Mutations in an antibody Fv against the archaeal UPF0235 protein IH630_05350

The starting design is an antibody Fv modelled against several loops and adjoining strands of IH630_05350, a UPF0235 protein from Archaea. The structures and binding effects described here are plausible, but all are computed and none is measured.

Target sequence: MPRARDGYTQPTTGGCLIWIDASPGASKTETTGVNQWRKALQIKIAAQPKEGEANEELVRFISEALSIPRKGIEIVSGHRSSSKVIMVPMTEERVLRIFGE

Starting design: VH: EVQLQESGPSLVKPSQTLSLTCSVTGDSVTDLVGSWIRKFPGNKLEYMGYITVDGATYYHPSLKSRISITRDTSKNQYYLQLNSVTTEDTATYYCASNNGSVWGAGTTVTVSS VL: DIVLTQSPATLSVTPGDSVSLSCRASQSVGSIIHWYQQKSHESPRLLIKYAKTLESGIPSRFSGSGSGTDFTLSINSVETEDFGMYFCQQNLSAPLTFGGGTKLEIK

In silico complex, binder last:
């Protein structure tokens, strides 16, 4: 995948791409900042790194944070990697308002 | 189960405005992305634009001066308005949701005097 | 604009053959490419999203591969209902673009 054009997001058809560095095995799922060099939103994941569990928890977290249905969130790349790209059906502007720059 | 159905005129005269409606059932337009796509004679597809869940719009640059995509959340409908049509706007028009996961049946619009 | 070039323009086959359809992007789209089927007198139907992910309800004889600029839709053992037009579409960058299509027809 190409890197995000600016920050950790990029507009796409019907929504926004979000570059994420995910860290499984945390006690609580939360954002921990933006890595400006990697151009990624850093998120600790309250799930084990077992395949599927961390991805499900990430989707749950994003769904709640953005107030959008889980079915509208798609993992575009990085299903088995800490470096992930997701698509959300929401403008880049609203994503940045919620998760910050 | 999301379903979409286009409605509107099949014949429009040059210089007039083409207005189409997309009726949505099975989900709310506030939870969907609404898109308009057209297929020209000769099987060329053009992505005309879309409206996001938070109501922002995107339009193809070649259409930006004459296109409008809107929605009515109480009627659960999307609308396409294309001003100043020419014979080159003759096409089958589709509405679609969620980046093409669901399509309407399409409506053929001919622009002719 | 990102141009998608599909080849071949027409592919004539006998039911039971396995085929591959090509889509090449003028610049990298990562994996953000979708494949549609359109049969005569029908709406387009999403087959594959994000280069490789089979849409729900699509037969497993369809598969997608590739990343970056070169993408392939494969149909293992073509069935009579598979004849029609196939389009790729990139979703990475506006303006959103479709390929010119490949017609799959009976030999």
């Amino acid at each position: 995948m190409p890197r995000a054009r600016d920050g950790y997001t990029q507009p796409t058809t019907g929504g926004c791409l979000i570059w994420i560095d995910a860290s499984p095995g945390a006690s609580k799922t939360e954002t921990t900042g933006v890595n400006q060099w990697r151009k990624a939103l850093q998120i600790k994941i309250a799930a084990q790194p077992k395949e599927g569990e961390a991805n499900e928890e990430l989707v749950r977290f994003i769904s709640e944070a953005l107030s959008i249905p889980r079915k509208g969130i798609e993992i575009v790349s990085g299903h088995r990697s800490s470096s992930k790209v997701i698509m959300v059906p929401m403008t880049e502007e609203r994503v940045l308002r919620i998760f910050g720059e | 189960e999301v379903q979409l159905q286009e409605s509107g005129p099949s014949l429009v005269k040059p210089s007039q405005t083409l207005s189409l409606t997309c009726s949505v059932t099975g989900d709310s337009v506030t939870d969907l992305v609404g898109s308009w796509i057209r297929k020209f004679p000769g099987n060329k597809l053009e992505y005309m634009g879309y409206i996001t869940v938070d109501g922002a719009t995107y339009y193809h640059p070649s259409l930006k001066s004459r296109i409008s995509i809107t929605r009515d959340t109480s009627k659960n409908q999307y609308y396409l308005q294309l001003n100043s049509v020419t014979t080159e706007d003759t096409a089958t028009y589709y509405c679609a949701s969620n980046n093409g996961s669901v399509w309407g049946a399409g409506t053929t619009v001919t622009v002719s005097s | 604009d990102i141009v998608l070039t599909q080849s071949p323009a027409t592919l004539s086959v006998t039911p039971g053959d396995s085929v591959s359809l090509s889509c090449r992007a003028s610049q990298s789209v990562g994996s953000i490419i979708h494949w549609y089927q359109q049969k005569s007198h029908e709406s387009p139907r999403l087959l594959i999203k994000y280069a490789k992910t089979l849409e729900s309800g699509i037969p497993s004889r369809f598969s997608g591969s590739g990343s970056g600029t070169d993408f392939t839709l494969s149909i293992n053992s073509v069935e009579t209902e598979d004849f029609g037009m196939y389009f790729c579409q990139q979703n990475l960058s506006a303006p959103l673009t479709f390929g010119g299509g490949t017609k799959l027809e009976i030999k």

Numbering is sequential along each chain, with no antibody scheme applied. Binder residues are marked VH or VL, and unmarked residues belong to the target.

The target loop from T12 to G14 meets both chains, with VH Y47, VH Y50, VL N91 and VL L96 gathered around T13. VH V33 and VH V53 rest against P89, and VH D27 forms a salt bridge with K71. VL K49 and VL Y50 engage E74 on a strand, while VL I32 contacts M1 and L17. Each round mutates the best design so far, called the template.

In round 1, the interaction between the target and the VL L92->Y variant is predicted to benefit. The leucine in CDR-L3 only grazes the target. Tyrosine packs against M1, P2, Q10 and L17, and its backbone hydrogen bonds to Q10. The larger ring probably covers a surface that leucine cannot quite reach. This variant becomes the template.

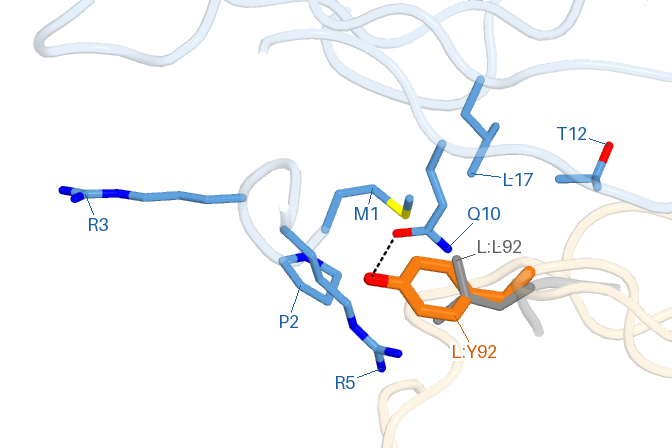
VL L92->Y, with the old side chain in gray, the new one in orange and target residues, including M1, P2, Q10 and L17, in blue. Only one of the repeated predictions is pictured each time, with dashes for its possible hydrogen bonds; the discussion ignores those that don't recur across predictions.

Round 2 makes two mutations, VH N98->T and VL L96->A, and the predicted outcome is an improvement. Neither residue at VH 98, in CDR-H3, keeps a steady target contact. At VL 96, in CDR-L3, alanine retains both the packing and the backbone hydrogen bond with T13. Elsewhere, VH N99 trades a hydrogen bond to the T13 backbone for one to E74, and VL A94 gains a backbone bond with P11. The loops may be settling differently, though neither mutation can be credited alone. Both are carried forward.

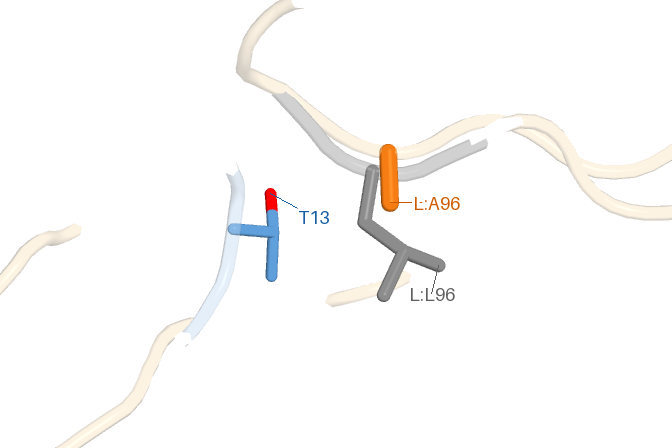
VL L96->A beside target T13.

With VL K52->S and VL A96->G in place, the round 3 binder is predicted to match the template, which stays as it is. VL 52, in CDR-L2, has no lasting target contact in either form. Glycine at VL 96 keeps the backbone bond to T13 but gives up the packing, suggesting that the alanine methyl adds little.

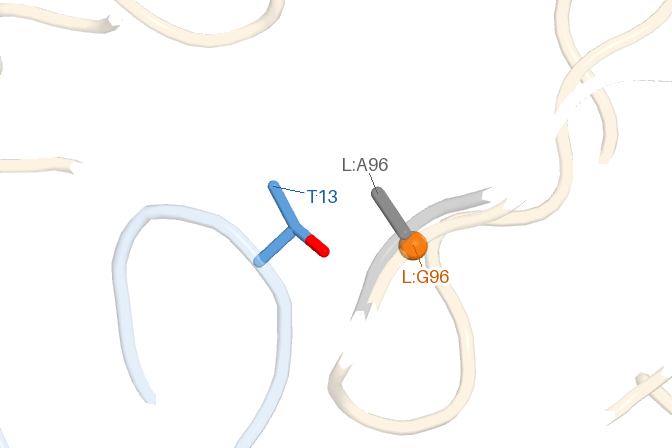
VL A96->G beside target T13.

In round 4, VH N99->G appears to have no real effect on modelled binding and is not kept. Removing this CDR-H3 side chain removes its hydrogen bond to E74. That bond may be dispensable because E74 also has partners in VL.

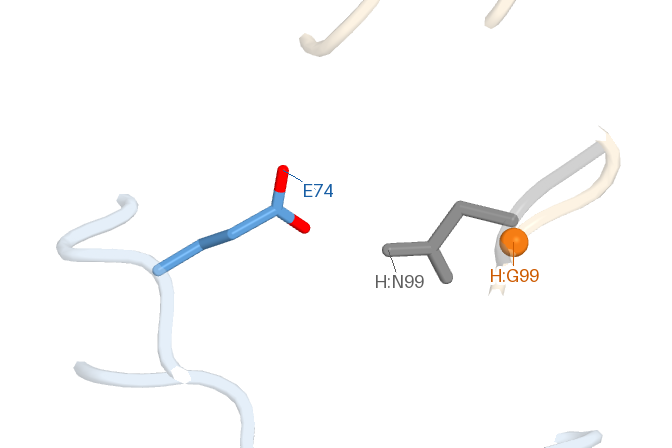
VH N99->G with target E74.

In round 5, the predicted interaction suffers when VH D31->S and VH T52->Y are made together, and both are dropped. In CDR-H1, serine only brushes P69, where aspartate packed against it. In CDR-H2, tyrosine turns the threonine's marginal contacts into packing against G14, M90 and T91, while VH D54 loses its contact with M90. This round alone cannot divide the cost between the mutations.

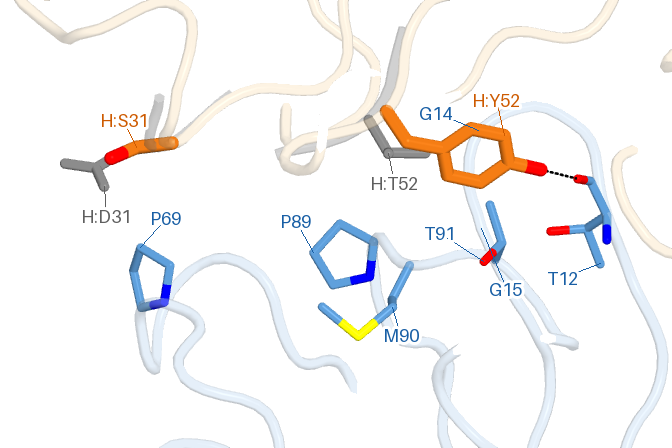
VH D31->S and VH T52->Y with target residues including G14, P69, M90 and T91.

Round 6 introduces VH V53->Y, and the computed outcome is essentially no change. The CDR-H2 valine lies against P89, and tyrosine keeps that contact while reaching I68 and P69. There seems to be room for a ring here, but the wider contact brings no clear gain, so the template keeps valine.

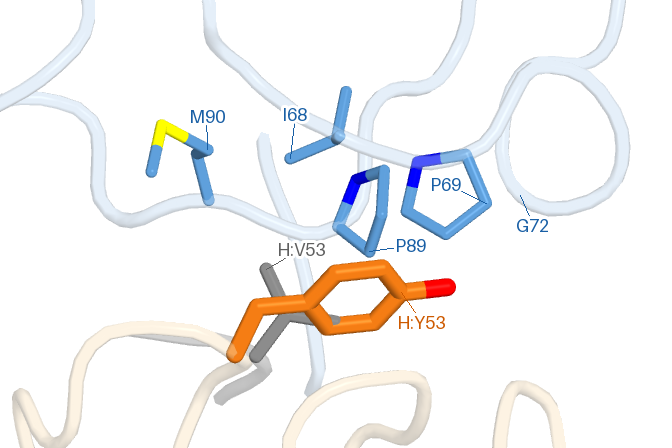
VH V53->Y near target I68, P69 and P89.

With VL A96->R in place, the round 7 binder is predicted to fall far below the template. Alanine sits against T13 and bonds to it through the backbone, whereas the arginine variant cannot be placed reliably on the target. Leucine, alanine and glycine are all accommodated here, so a likely explanation is that a long, charged side chain does not fit beside this loop. Alanine stays.

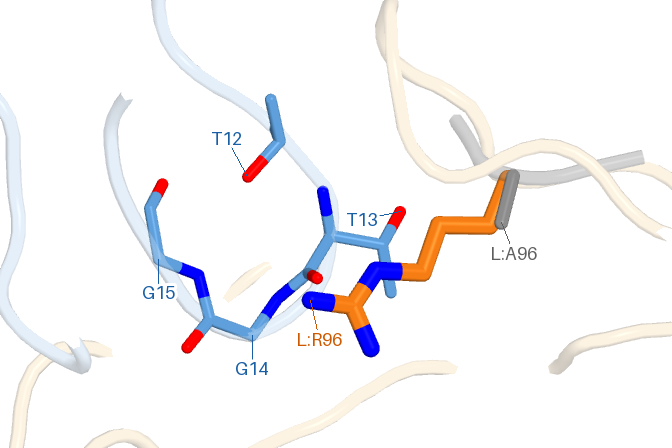
VL A96->R laid onto the template's pose, with target T12, T13, G14 and G15.

In round 8, VH Y50->H appears to leave predicted binding about where it was. Both rings pack against T13 and G14 from CDR-H2, and the hydrogen bond moves from the backbone of T12 to that of G14. VH D54 gains a bond to T91, while VL Y92 loses M1 and VL A94 loses P11 and T12. Either polar ring seems able to serve this loop, and the template is unchanged.

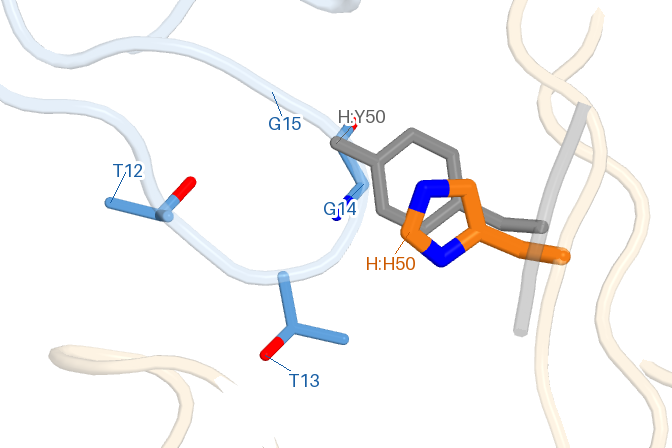
VH Y50->H alongside target T12, T13, G14 and G15.

In round 9, the interaction is predicted to suffer with VH T52->Y alone. Threonine lightly touches P89, M90 and T91. Tyrosine packs against G14 and P89, and VH D54 again loses M90. The bulky ring may disturb how CDR-H2 sits, which could also account for round 5 without any cost from VH D31->S. Threonine is retained.

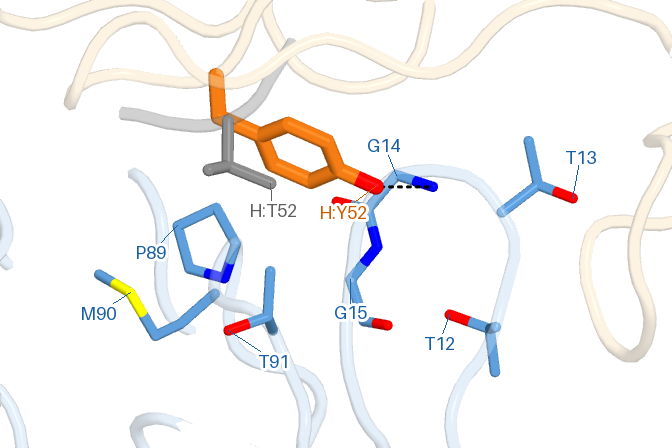
VH T52->Y near target G14, P89, M90 and T91.

Round 10 brings in VH D54->L, and the outcome for computed binding is a decline. Leucine preserves this CDR-H2 position's packing against M90 but cannot make the aspartate's salt bridge to R94, on a target helix. The VH N99 bond to E74 and the VL Y92 contact with M1 also disappear. The site seems to need a polar partner as well as packing, and aspartate stays.

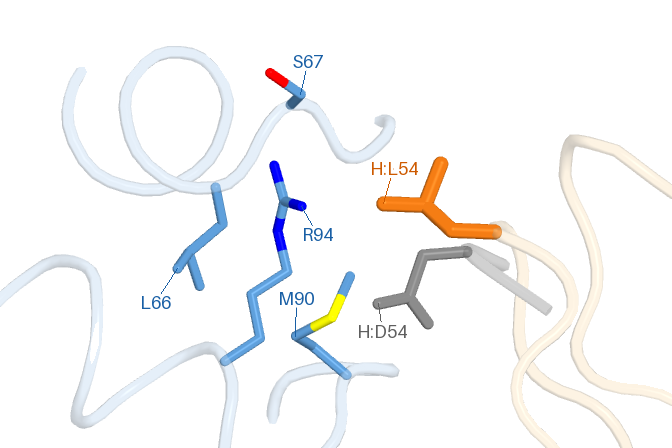
VH D54->L near target M90 and R94.

With VL A94->E in place, the round 11 binder is predicted to outperform the template and replaces it. The local contacts do not explain this: the CDR-L3 alanine packs against T12 and shares a backbone bond with P11, while glutamate only skims T12 and T13. The gain may come from across the interface, where VH V53 adds a backbone bond with P89 and packing against M90, and VH D54 bonds to T91. Against that, the VH D54 salt bridge with R94 is lost, as are hydrogen bonds from VL N91 to the T13 backbone and from the VL Y92 backbone to Q10.

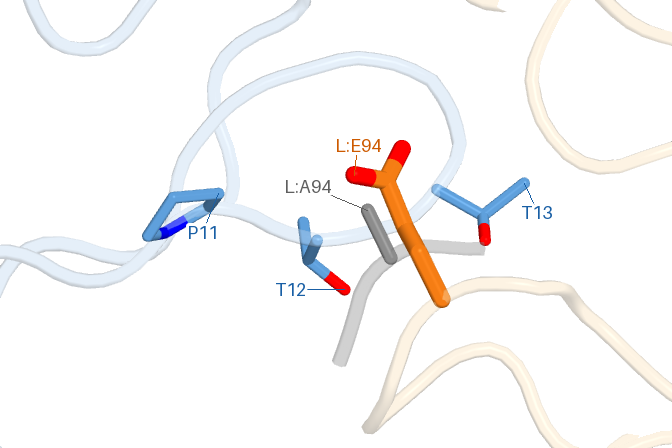
VL A94->E with target P11, T12 and T13.

In round 12, VL K49->D appears to impair modelled binding severely and is discarded. This framework lysine forms a salt bridge with E74, and aspartate puts a negative charge beside that same carboxylate. Replacing attraction with repulsion is the likely cause. The CDR-H2 contacts with P89, M90 and T91 gained in round 11 vanish too.

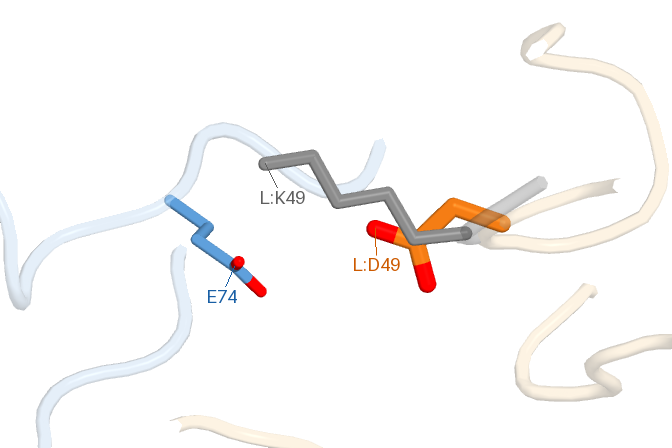
VL K49->D beside target E74.

In round 13, the predicted interaction is largely unaffected by VL S93->Y. The CDR-L3 serine has no stable target contact, whereas tyrosine lies against R5, and VL E94 picks up packing against T13. Aromatic rings often pair well with arginine, but that seems to add too little here, and the template stands.

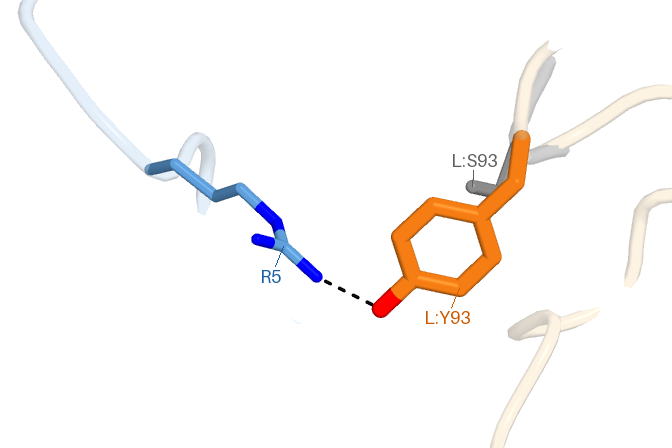
VL S93->Y beside target R5.

Round 14 pairs VH D31->Q with VL G30->L, and the predicted result is a decline. Glutamine contacts P69 as aspartate does, and the CDR-L1 leucine packs against P2, which glycine hardly reaches. VH D54 regains its salt bridge with R94 but loses its bond to T91, and VH V53 loses its P89 backbone bond and M90 contact. That shift in CDR-H2 may be the cost, though it cannot be traced to either mutation. Neither is kept.

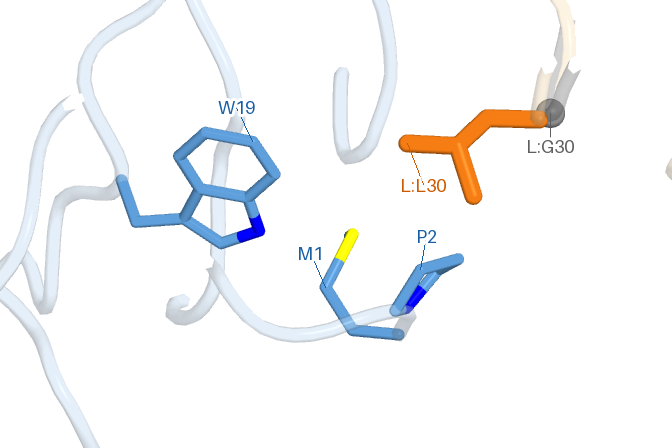
VL G30->L with target M1, P2 and W19.

With VL N91->Y and VL Y92->I in place, the round 15 binder is expected to underperform the template. Tyrosine at VL 91 reaches M87 and still holds T13, but the backbone bond to T12 is gone. Isoleucine at VL 92 makes only glancing contacts, much like the original leucine. Other CDR-L3 residues gain contacts with T13, while VH Y50 loses its bond to T12, VH V53 its bond with P89, and VH D54 its packing against M90. Round 1 makes the missing VL 92 ring a reasonable suspect, but the two effects are not separated. Both mutations are dropped.

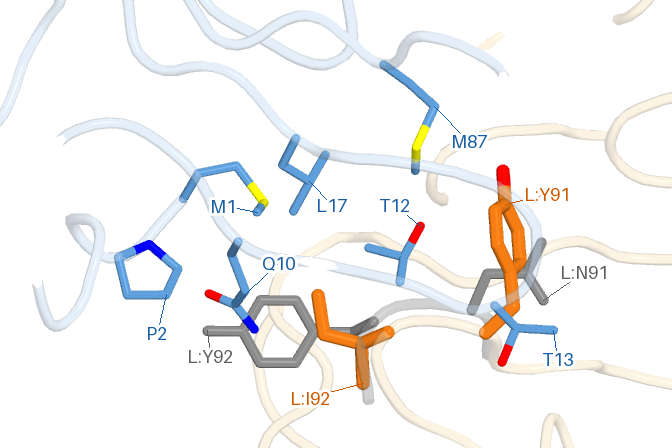
VL N91->Y and VL Y92->I with target residues including M1, Q10, T13, L17 and M87.

In round 16, VH A56->G together with VL S93->Y appears to improve predicted binding, and both enter the template. The tyrosine again lies against R5, while VH 56, in CDR-H2, only grazes T91 before and after. Since VL S93->Y alone made little difference on the same template, the glycine seems to matter, by itself or in combination. The contacts do not show why, although extra backbone freedom in CDR-H2 is one possibility.

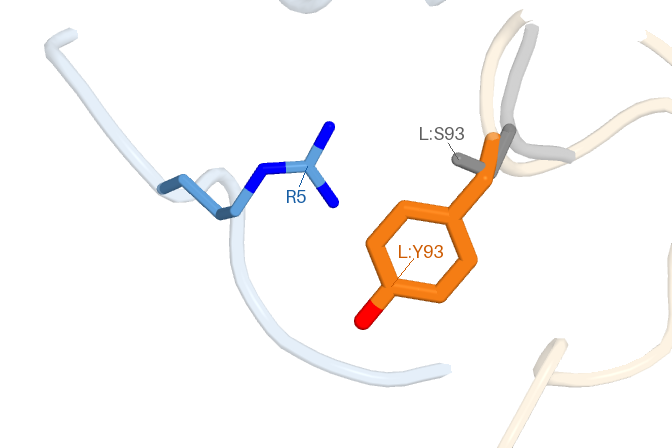
VL S93->Y shown with target R5.

In round 17, the computed interaction is about the same with VL E94->L, so glutamate stays. Glutamate packs against T12 in this template, and leucine extends that contact to P11 and T13. VL Y93 exchanges R5 for P2, and both VL I32 and VL Y92 lose M1. These changes may cancel, and the result suggests that a negative charge is not essential at VL 94.

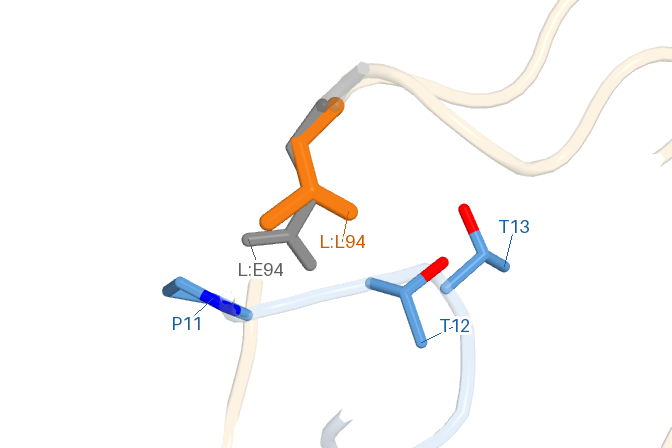
VL E94->L with target P11, T12 and T13.

The best design overall comes from round 16 and carries VH A56->G, VH N98->T, VL L92->Y, VL S93->Y, VL A94->E and VL L96->A. It is predicted to bind far better than the starting design, and its interface is modelled with confidence.

Final design: VH: EVQLQESGPSLVKPSQTLSLTCSVTGDSVTDLVGSWIRKFPGNKLEYMGYITVDGGTYYHPSLKSRISITRDTSKNQYYLQLNSVTTEDTATYYCASTNGSVWGAGTTVTVSS VL: DIVLTQSPATLSVTPGDSVSLSCRASQSVGSIIHWYQQKSHESPRLLIKYAKTLESGIPSRFSGSGSGTDFTLSINSVETEDFGMYFCQQNYYEPATFGGGTKLEIK

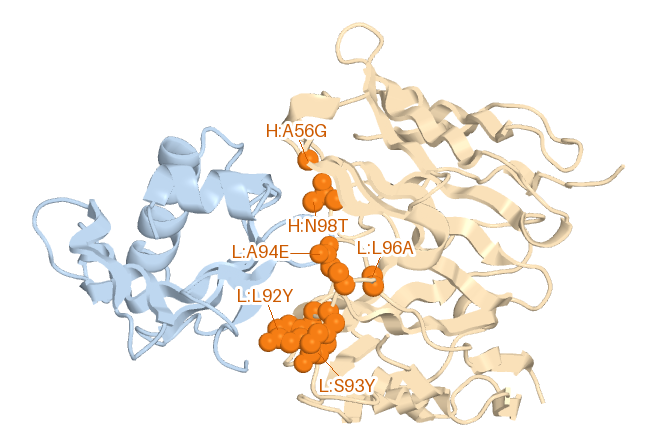
The whole final complex, with the target in pale blue, the binder in pale orange and side chains that differ from the start as orange spheres.

Against this target, the predictions favor a binder that holds the T12 to G14 loop between its chains. VH Y47 and VL N91 sit against T13, along with a hydrogen-bonding ring at VH 50, either tyrosine or histidine, and a small uncharged residue at VL 96. Tyrosine at VL 92 is favored for covering M1, P2, Q10 and L17. E74 calls for a positive partner at VL 49, with VL Y50 adding a hydrogen bond.

Along P89 to T91, the predictions favor a compact residue at VH 52, a nonpolar or aromatic one at VH 53, and aspartate at VH 54. Glycine at VH 56 is favored in the company of VL Y93, and VL 94 accepts glutamate or leucine about equally. The clearest things to avoid are an acidic residue facing E74 and arginine at VL 96, followed by a bulky ring at VH 52 and leucine at VH 54. Extra packing often fails to improve predicted binding, particularly when CDR-H2 loses part of its hold on the P89 to T91 loop.